The starting design is a 63-residue minibinder modelled against TsaE, a tRNA threonylcarbamoyladenosine biosynthesis protein from Bacteroidota. All structures and binding outcomes here come from prediction, and none is an experimental measurement.

Target sequence: MQQQWLVENAEAIDHIAVELLAAANHNKKFAITGVMGAGKTTLIAAICRALKISDQVSSPTFAIVQEYGTEPPVFHFDLYRVKNTQELEDLGFEDYLESPSYIFIEWPEIIMEHLQQQGFKKINIQITAKNKRIINLER

Starting binder sequence: QLVPMTPEAQEAIVDVIDNKSEEDAVETYTEGDTTYYVFKENGYIVTLAKRGGAINITIAREQ

Predicted structure:
């Protein structure tokens, strides 16, 4: 089932995060798409707040992966700078996928088909011509 | 009528979001804690459901 939300204001993101987690029906693996500046990291931060994680969330663009919380941790990937799948293999990416942890992947396009086969749900953030943001949770 | 999420359906949603205000709704009503704003756009019915701080978007084909 696909669901969409309009982001009316900054405060709406926290409410949407709660509704999105409920709609995901216990799924913990998310691939997040959207152009630069669409709000992907902002949404991930809001979801982490809904999960009661107090860590400060920022995009791990250069480090590729960041860990939040302690038991279980949340793993936050940013694949923007990843050039090939060998880099992910070298990080032990498949071991992360076997974890019971929440996983959020920004810029997932290089491996999107694999992620979908692994049961990741896709979140897309669309920016309209008038700079409105629509969050879409896909299967 | 349920609609598949085609480019045309998404375009109708975007047009409502970008170009319409609450005063442009053809119907507005409240059920429980949710207020619904109904729009007709390009052969679709686009509904904004506002509850608490979240706005959910749905779409159906205009008969």
């Amino acid at each position: 089932m696909q669901q969409q939300w309009l982001v009316e204001n900054a405060e709406a993101i926290d409410h949407i995060a709660v509704e999105l987690l409920a709609a995901a029906n216990h799924n913990k693996k998310f691939a997040i798409t959207g152009v630069m500046g669409a709000g992907k990291t902002t949404l991930i931060a809001a979801i982490c707040r809904a999960l009661k994680i107090s860590d400060q969330v920022s995009s791990p663009t250069f480090a590729i992966v960041q860990e939040y919380g302690t038991e279980p941790p949340v793993f936050h990937f940013d694949l923007y700078r990843v050039k090939n799948t060998q880099e992910l293999e070298d990080l032990g990416f498949e071991d992360y996928l076997e974890s019971p942890s929440y996983i959020f992947i920004e810029w997932p396009e290089i491996i999107m088909e694999h992620l979908q086969q692994q049961g990741f749900k896709k979140i897309n953030i669309q920016i309209t011509a008038k700079n409105k943001r629509i969050i879409n949770l896909e299967r | 009528q349920l609609v598949p999420m085609t480019p045309e359906a998404q375009e109708a949603i975007v047009d409502v979001i970008d170009n319409k205000s609450e005063e442009d709704a053809v119907e507005t009503y409240t059920e429980g804690d949710t207020t619904y704003y109904v729009f007709k756009e390009n052969g679709y019915i686009v509904t904004l459901a506002k509850r608490g701080g979240a706005i959910n978007i749905t779409i159906a084909r205009e008969q």

The binder's fourth strand pairs with the target's N-terminal strand, with backbone hydrogen bonds from binder I55 to target L6 and from binder I57 to target Q4. Its first helix lies alongside, where binder Q10, V14, I17, D18 and N19 meet a surface that includes target Q4, L6, Q126, T128, K130 and K132. Binder K50 adds a salt bridge to target E8.

Every mutation is in the binder. Each trial is built on and compared with the parent sequence, the best design up to that point.

## Trial 1: D18Q/A54G/I55K/N56F

In the helix, binder D18 hydrogen-bonds to target T128 and the A129 backbone. In the fourth strand, binder A54 rests on target H15, I55 on target L6 and E8, and N56 bonds to the target Q4 backbone. With all four replaced, the modelled interface deteriorates sharply, and the binder cannot be placed reliably. Helix and strand change together, so no single mutation can be blamed.

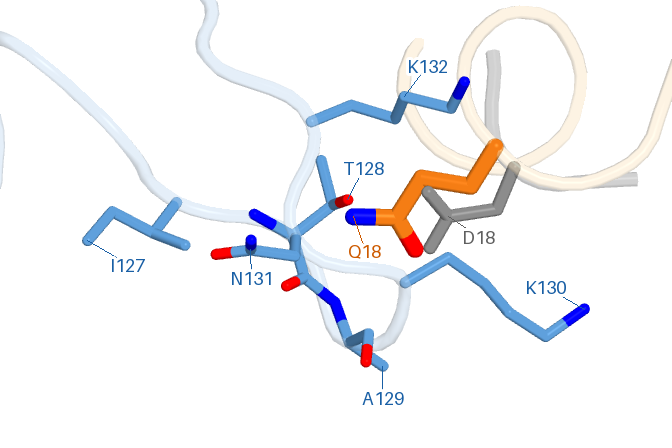
D18Q, laid onto the parent's pose, near target T128, A129 and K130, with the old side chain gray, the new one orange and target residues blue. Here and below, any dashes link polar atoms that lie close in one sampled model; the discussion ignores those that don't recur across predictions.

## Trial 2: N56E

This exchanges the amide that bonds to the target Q4 backbone for a longer acid. The variant comes out behind in the prediction. Binder E56 bonds to target Q3 and lies against W5, but brings its charge near target E19, and binder N19 loses its bond to target K130. Repulsion or the lost bonds may contribute.

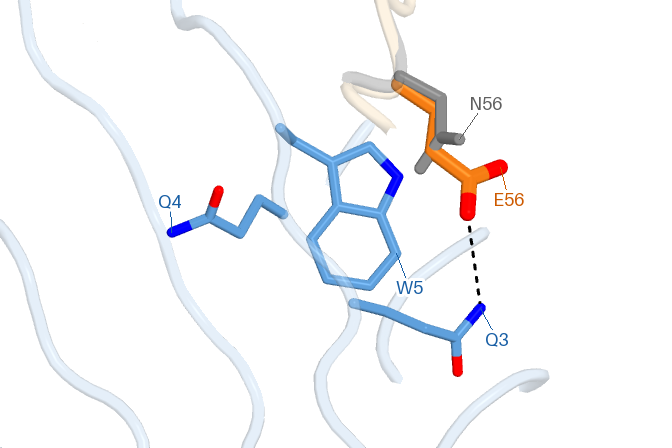
N56E beside target Q3, Q4 and W5.

## Trial 3: Q10A/D18L/R51Y/I55F

Binder Q10 hydrogen-bonds to target Q4 and Q126, and D18 to target T128. Binder R51 only grazes target E19, while I55 covers target L6 and E8. The combination is a much poorer predicted binder, with no dependable placement. Removing two polar helix contacts while adding aromatic bulk to the sheet offers several possible causes.

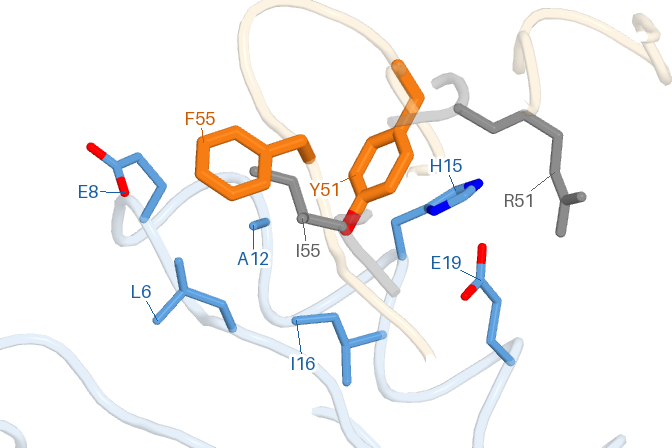
I55F and R51Y with target L6, E8, H15 and E19.

## Trial 4: Q10L

Leucine replaces the glutamine that bridges target Q4 and Q126. This is predicted to be strongly deleterious. Binder L10 still touches target Q126, and binder M5 gains contact with target Q4, but both hydrogen bonds are gone. These two target amides probably need a polar partner.

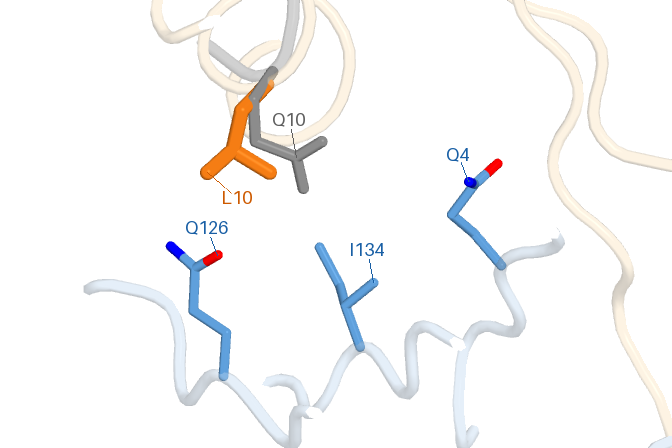
Q10L among target Q4, Q126 and I134.

## Trial 5: I55V

Binder I55, in the paired strand against target L6 and E8, is shortened by one carbon. The change is predicted to be neutral, and the parent stays. Valine keeps the backbone pairing and both side-chain contacts, so the extra carbon seems dispensable.

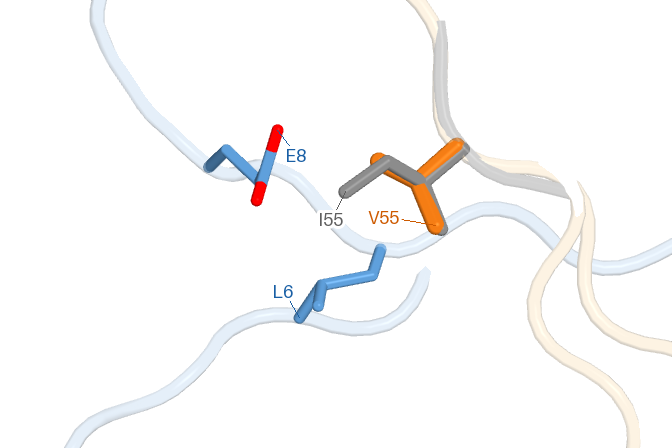
I55V next to target L6 and E8.

## Trial 6: I55M

The same isoleucine over target L6 and E8 becomes a longer, unbranched methionine. This is expected to hurt considerably. The contacts look unchanged and do not explain the loss. One possibility is that β-branched side chains, which favor strand conformations, hold this edge in shape better than flexible methionine.

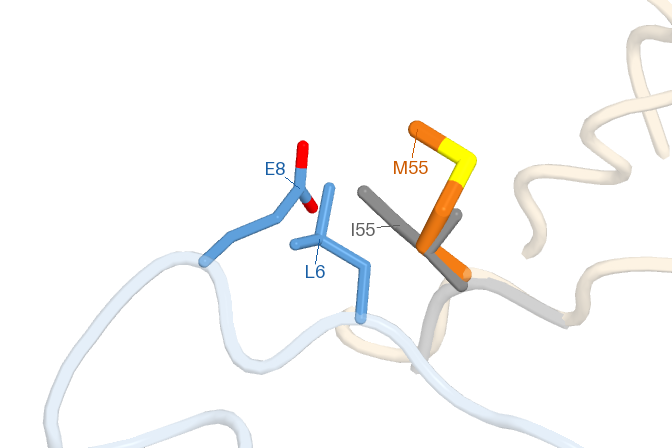
I55M with target L6 and E8.

## Trial 7: Q10M/I13M/D18N/G53N

Binder Q10 and D18 supply hydrogen bonds to target Q4, Q126 and T128. Binder I13 only brushes target Q4 and I134, as loop residue G53 does target A12 and H15. The variant falls far behind in the prediction and has no trustworthy docked arrangement. Losing the Q10 amide is a plausible contributor, given trial 4.

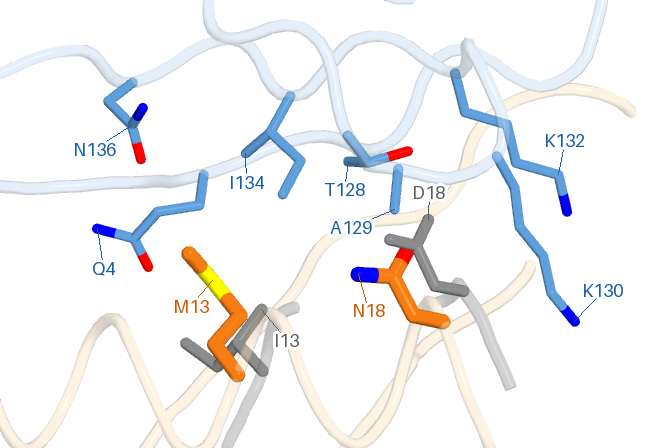
D18N and I13M near target Q4, T128, K130 and I134.

## Trial 8: I55T

Threonine keeps the branched shape of the isoleucine lying against target L6 and E8, but carries a hydroxyl. The modelled interface improves, and this becomes the parent sequence. Binder T55 retains the pairing and packing and adds a hydrogen bond to target E8. It likely suits a site bordered by both a leucine and a carboxylate.

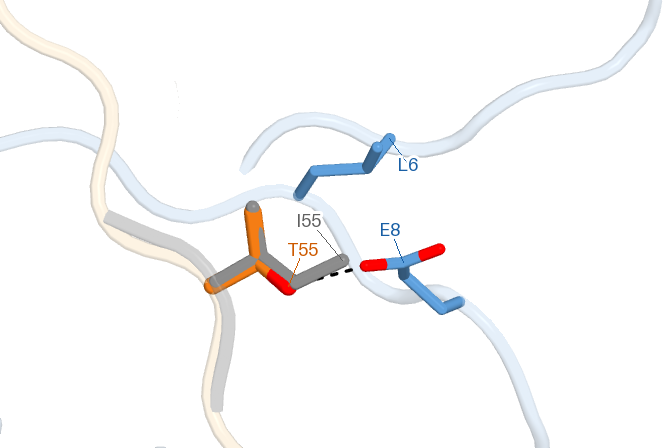
I55T alongside target L6 and E8.

## Trial 9: I17V

Binder I17 reaches from the helix to target L6 and K132. With valine there, the prediction is about level, and the mutation is not kept. Binder V17 holds both contacts and adds target I134, while binder D18 loses its bond to the target A129 backbone. The small gain and loss may cancel.

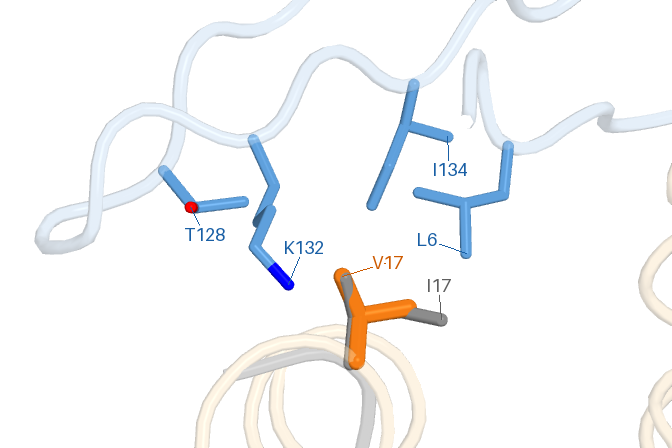
I17V among target L6, T128, K132 and I134.

## Trial 10: Q1N/L2R/I17V/N56E

Binder Q1 has no lasting target contact, and L2 leans on target M1. Binder I17 meets target L6 and K132, and N56 bonds to the target Q4 backbone. The combination is a better predicted binder, and all four mutations join I55T in the parent sequence.

Binder V17 and I57 both gain contact with target I134, and E56 engages target Q3 and W5, still near E19. Binder N1 stays free, R2 hardly reaches target M1, and D18 gives up bonds to the target backbone. Closer packing around target I134 may help, but no one mutation earns the credit: I17V alone was neutral, and N56E alone was deleterious in the starting design.

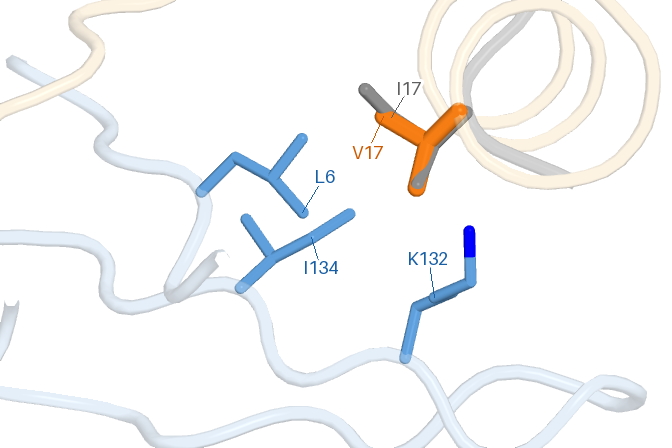
I17V with target L6, K132 and I134.

## Trial 11: D18G

Glycine removes the side chain that bonds to target T128 and lies against K130. The modelled interface deteriorates severely, leaving the binder without a convincing position. The aspartate probably anchors this end of the helix, although glycine may also destabilize the helix itself.

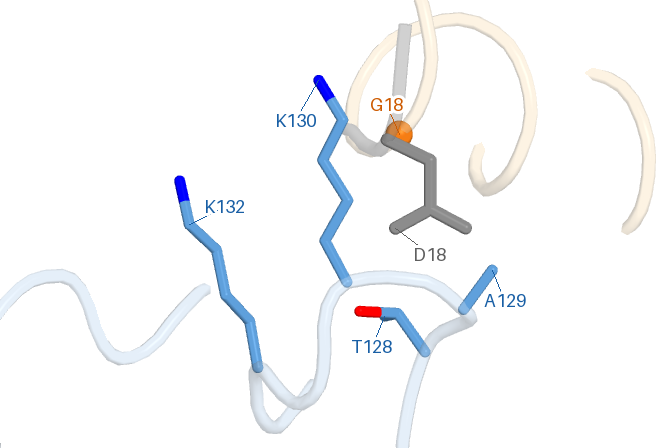
D18G opposite target T128, A129, K130 and K132.

## Trial 12: Q10R/D18E/N19T/I57V

Binder Q10 bonds to target Q4 and Q126, D18 to target T128, and N19 to target K130. Binder I57 nestles against target Q4, W5, L6 and I134. Together the mutations are predicted to be highly deleterious. Binder E18 keeps its bond and adds others to the target backbone, but R10 and T19 lose their hydrogen bonds, and V57 retains only backbone pairing. Those losses likely outweigh the gain.

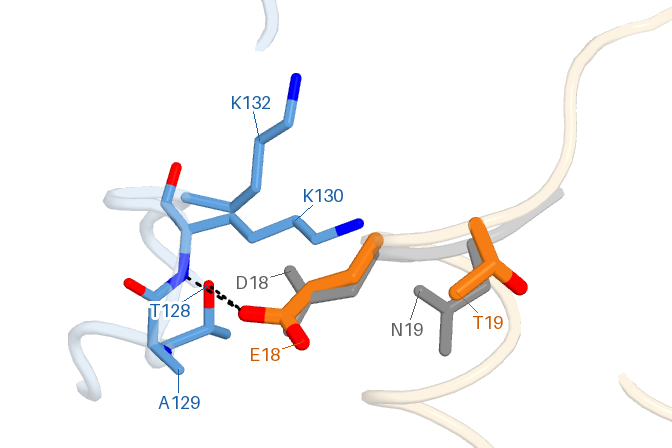
D18E and N19T facing target T128, A129 and K130.

## Trial 13: E56D

This shortens the glutamate that bonds to target Q3 and rests on W5. The result is a poorer predicted binder. Binder D56 bonds to target W5 instead and remains near the like charge of E19. Aspartate's weak preference for strands could be part of the cost.

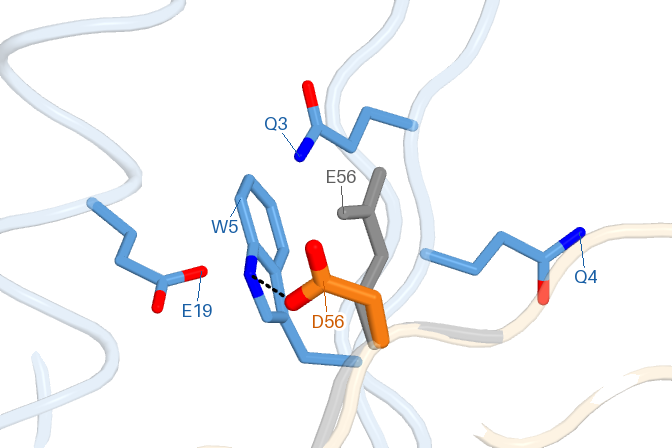
E56D near target Q3, W5 and E19.

## Trial 14: E56W

A large aromatic replaces the same glutamate beside target Q3, W5 and E19. This is expected to hurt. Binder W56 lies against target W5 and E19, but the bond to target Q3 disappears and binder I57 loses target I134. The ring may relieve charge repulsion while disturbing the neighboring packing.

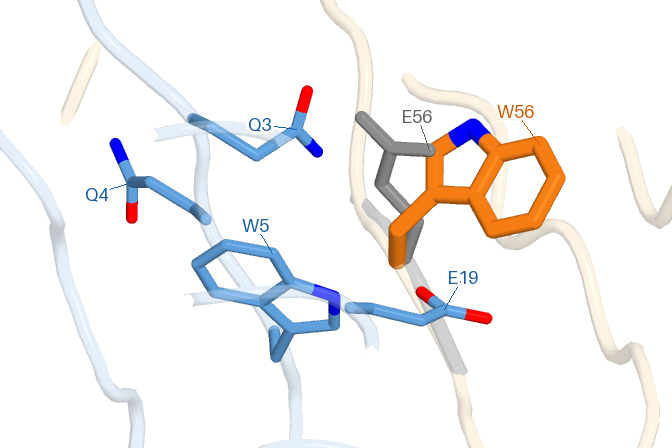
E56W beside target Q3, W5 and E19.

## Trial 15: R2M/V17I/G53Y/A54W

Binder R2 skims target M1, and V17 contacts target L6, K132 and I134. Binder G53 sits lightly by target A12 and H15, and A54 against target H15 and E19. The variant comes out far behind in the prediction.

Both aromatics reach target H15, but the binder R51 salt bridge to target E19 and the binder G52 backbone bond to target H15 are lost. Binder I17 no longer touches target I134, nor T55 packs against target E8. Bulk may push the turn away from the target helix, though these mutations are not tested separately.

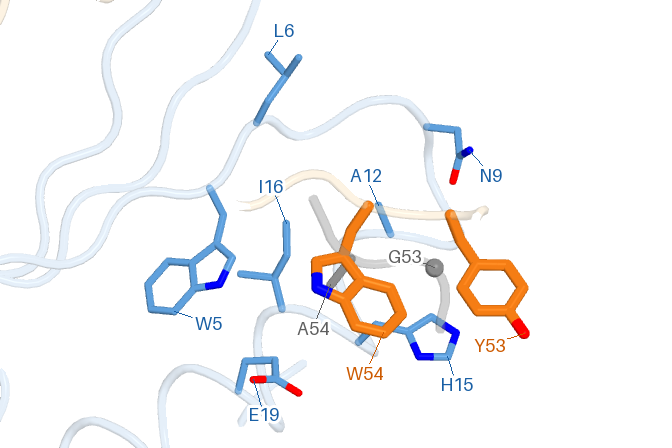
A54W and G53Y by target A12, H15 and E19.

## Trial 16: D18E/G53D/E56D/I57L

Binder D18 bonds to target T128, G53 borders target A12 and H15, E56 bonds to target Q3, and I57 fills the space by target L6 and I134. The design is a far poorer predicted binder, and its placement is uncertain. E56D was already deleterious alone, and another acid near the target helix bearing E19 might add to that.

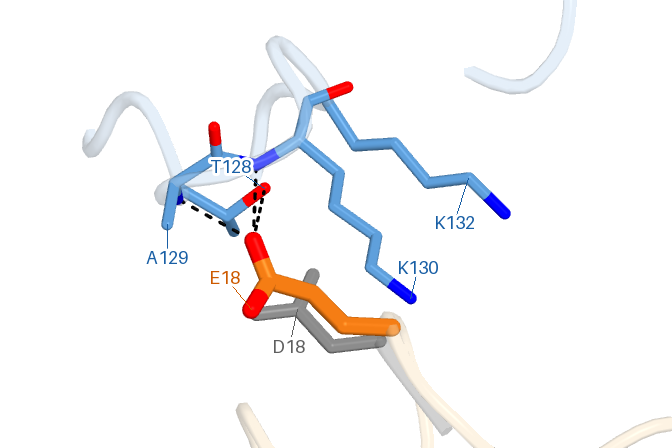
D18E near target T128, A129 and K130.

## Trial 17: I57L

Leucine replaces its isomer against target Q4, W5, L6 and I134. The modelled interface is essentially unchanged, so the parent stands. Backbone pairing and all the packing survive, suggesting that hydrophobic volume matters more here than the branch point.

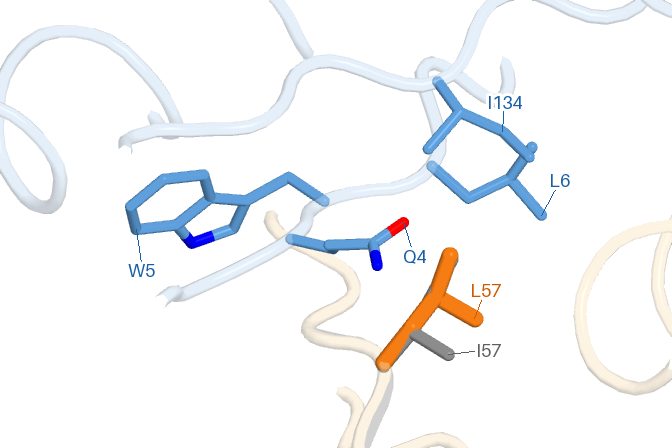
I57L against target Q4, W5, L6 and I134.

## Trial 18: E56R

This reverses the charge of the residue that bonds to target Q3, rests on W5 and sits near E19. It is predicted to be neutral and is not carried forward. Binder R56 makes only glancing contacts and no salt bridge, and binder V17 loses target I134. Relief from repulsion may offset the lost contacts.

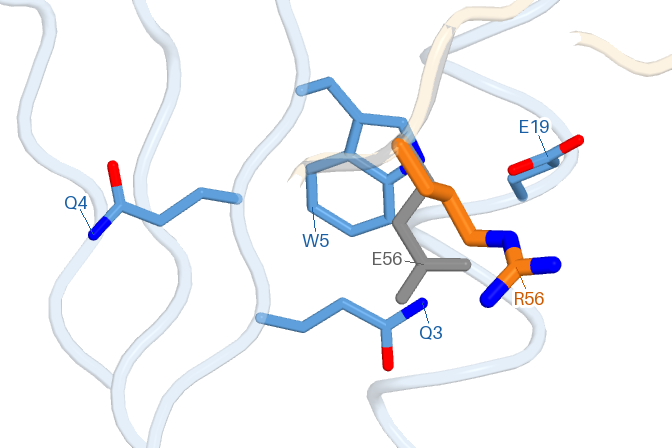
E56R with target Q3, Q4, W5 and E19.

## Trial 19: V17Y/K50P/E56Y/I57L

Binder V17 and I57 share the patch at target L6 and I134, K50 forms the salt bridge to target E8, and E56 bonds to target Q3. The modelled interface deteriorates greatly, and no reliable complex emerges. I57L was tolerated alone, so suspicion falls on the two tyrosines and on proline, which removes the charge and can disrupt a strand.

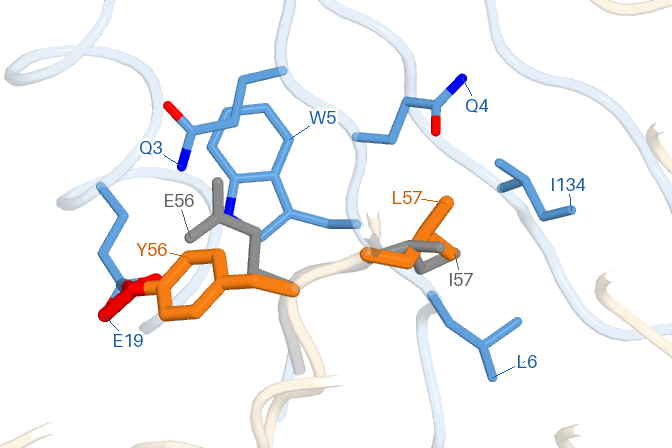
I57L and E56Y around target Q4, W5, L6 and I134.

## The final design

The best design is that of trial 10, carrying Q1N/L2R/I17V/I55T/N56E. It is a much better predicted binder than the start, and its interface is modelled with confidence.

Final binder sequence: NRVPMTPEAQEAIVDVVDNKSEEDAVETYTEGDTTYYVFKENGYIVTLAKRGGATEITIAREQ

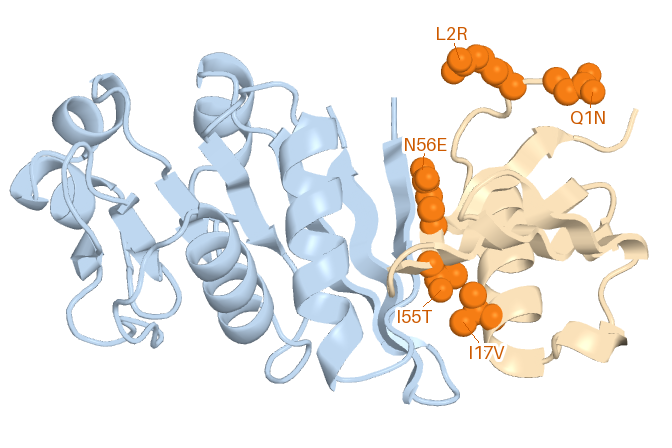
The final complex, with the target pale blue, the binder pale orange and side chains that differ from the start as orange spheres.

## What this target wants

The predictions favor a strand paired with target Q4 and L6. Binder position 55 does best with threonine, which is β-branched and can bond to target E8. Isoleucine or leucine at binder 57, with valine or isoleucine at 17, covers the hydrophobic patch around target L6 and I134. Binder 56 is less clear: glutamate and arginine do about equally well in the final context, ahead of aspartate and tryptophan.

On the helix, the predictions favor glutamine at binder 10 to bridge target Q4 and Q126, and aspartate at 18 for target T128 and K130. The best design also has binder N19 bonded to target K130, and salt bridges from binder K50 and R51 to target E8 and E19, although none of these is tested alone.

The clearest things to avoid are leucine at binder 10, glycine at 18 and methionine at 55. Large aromatics at binder 53 and 54 also look unfavorable, on weaker evidence from a combined trial.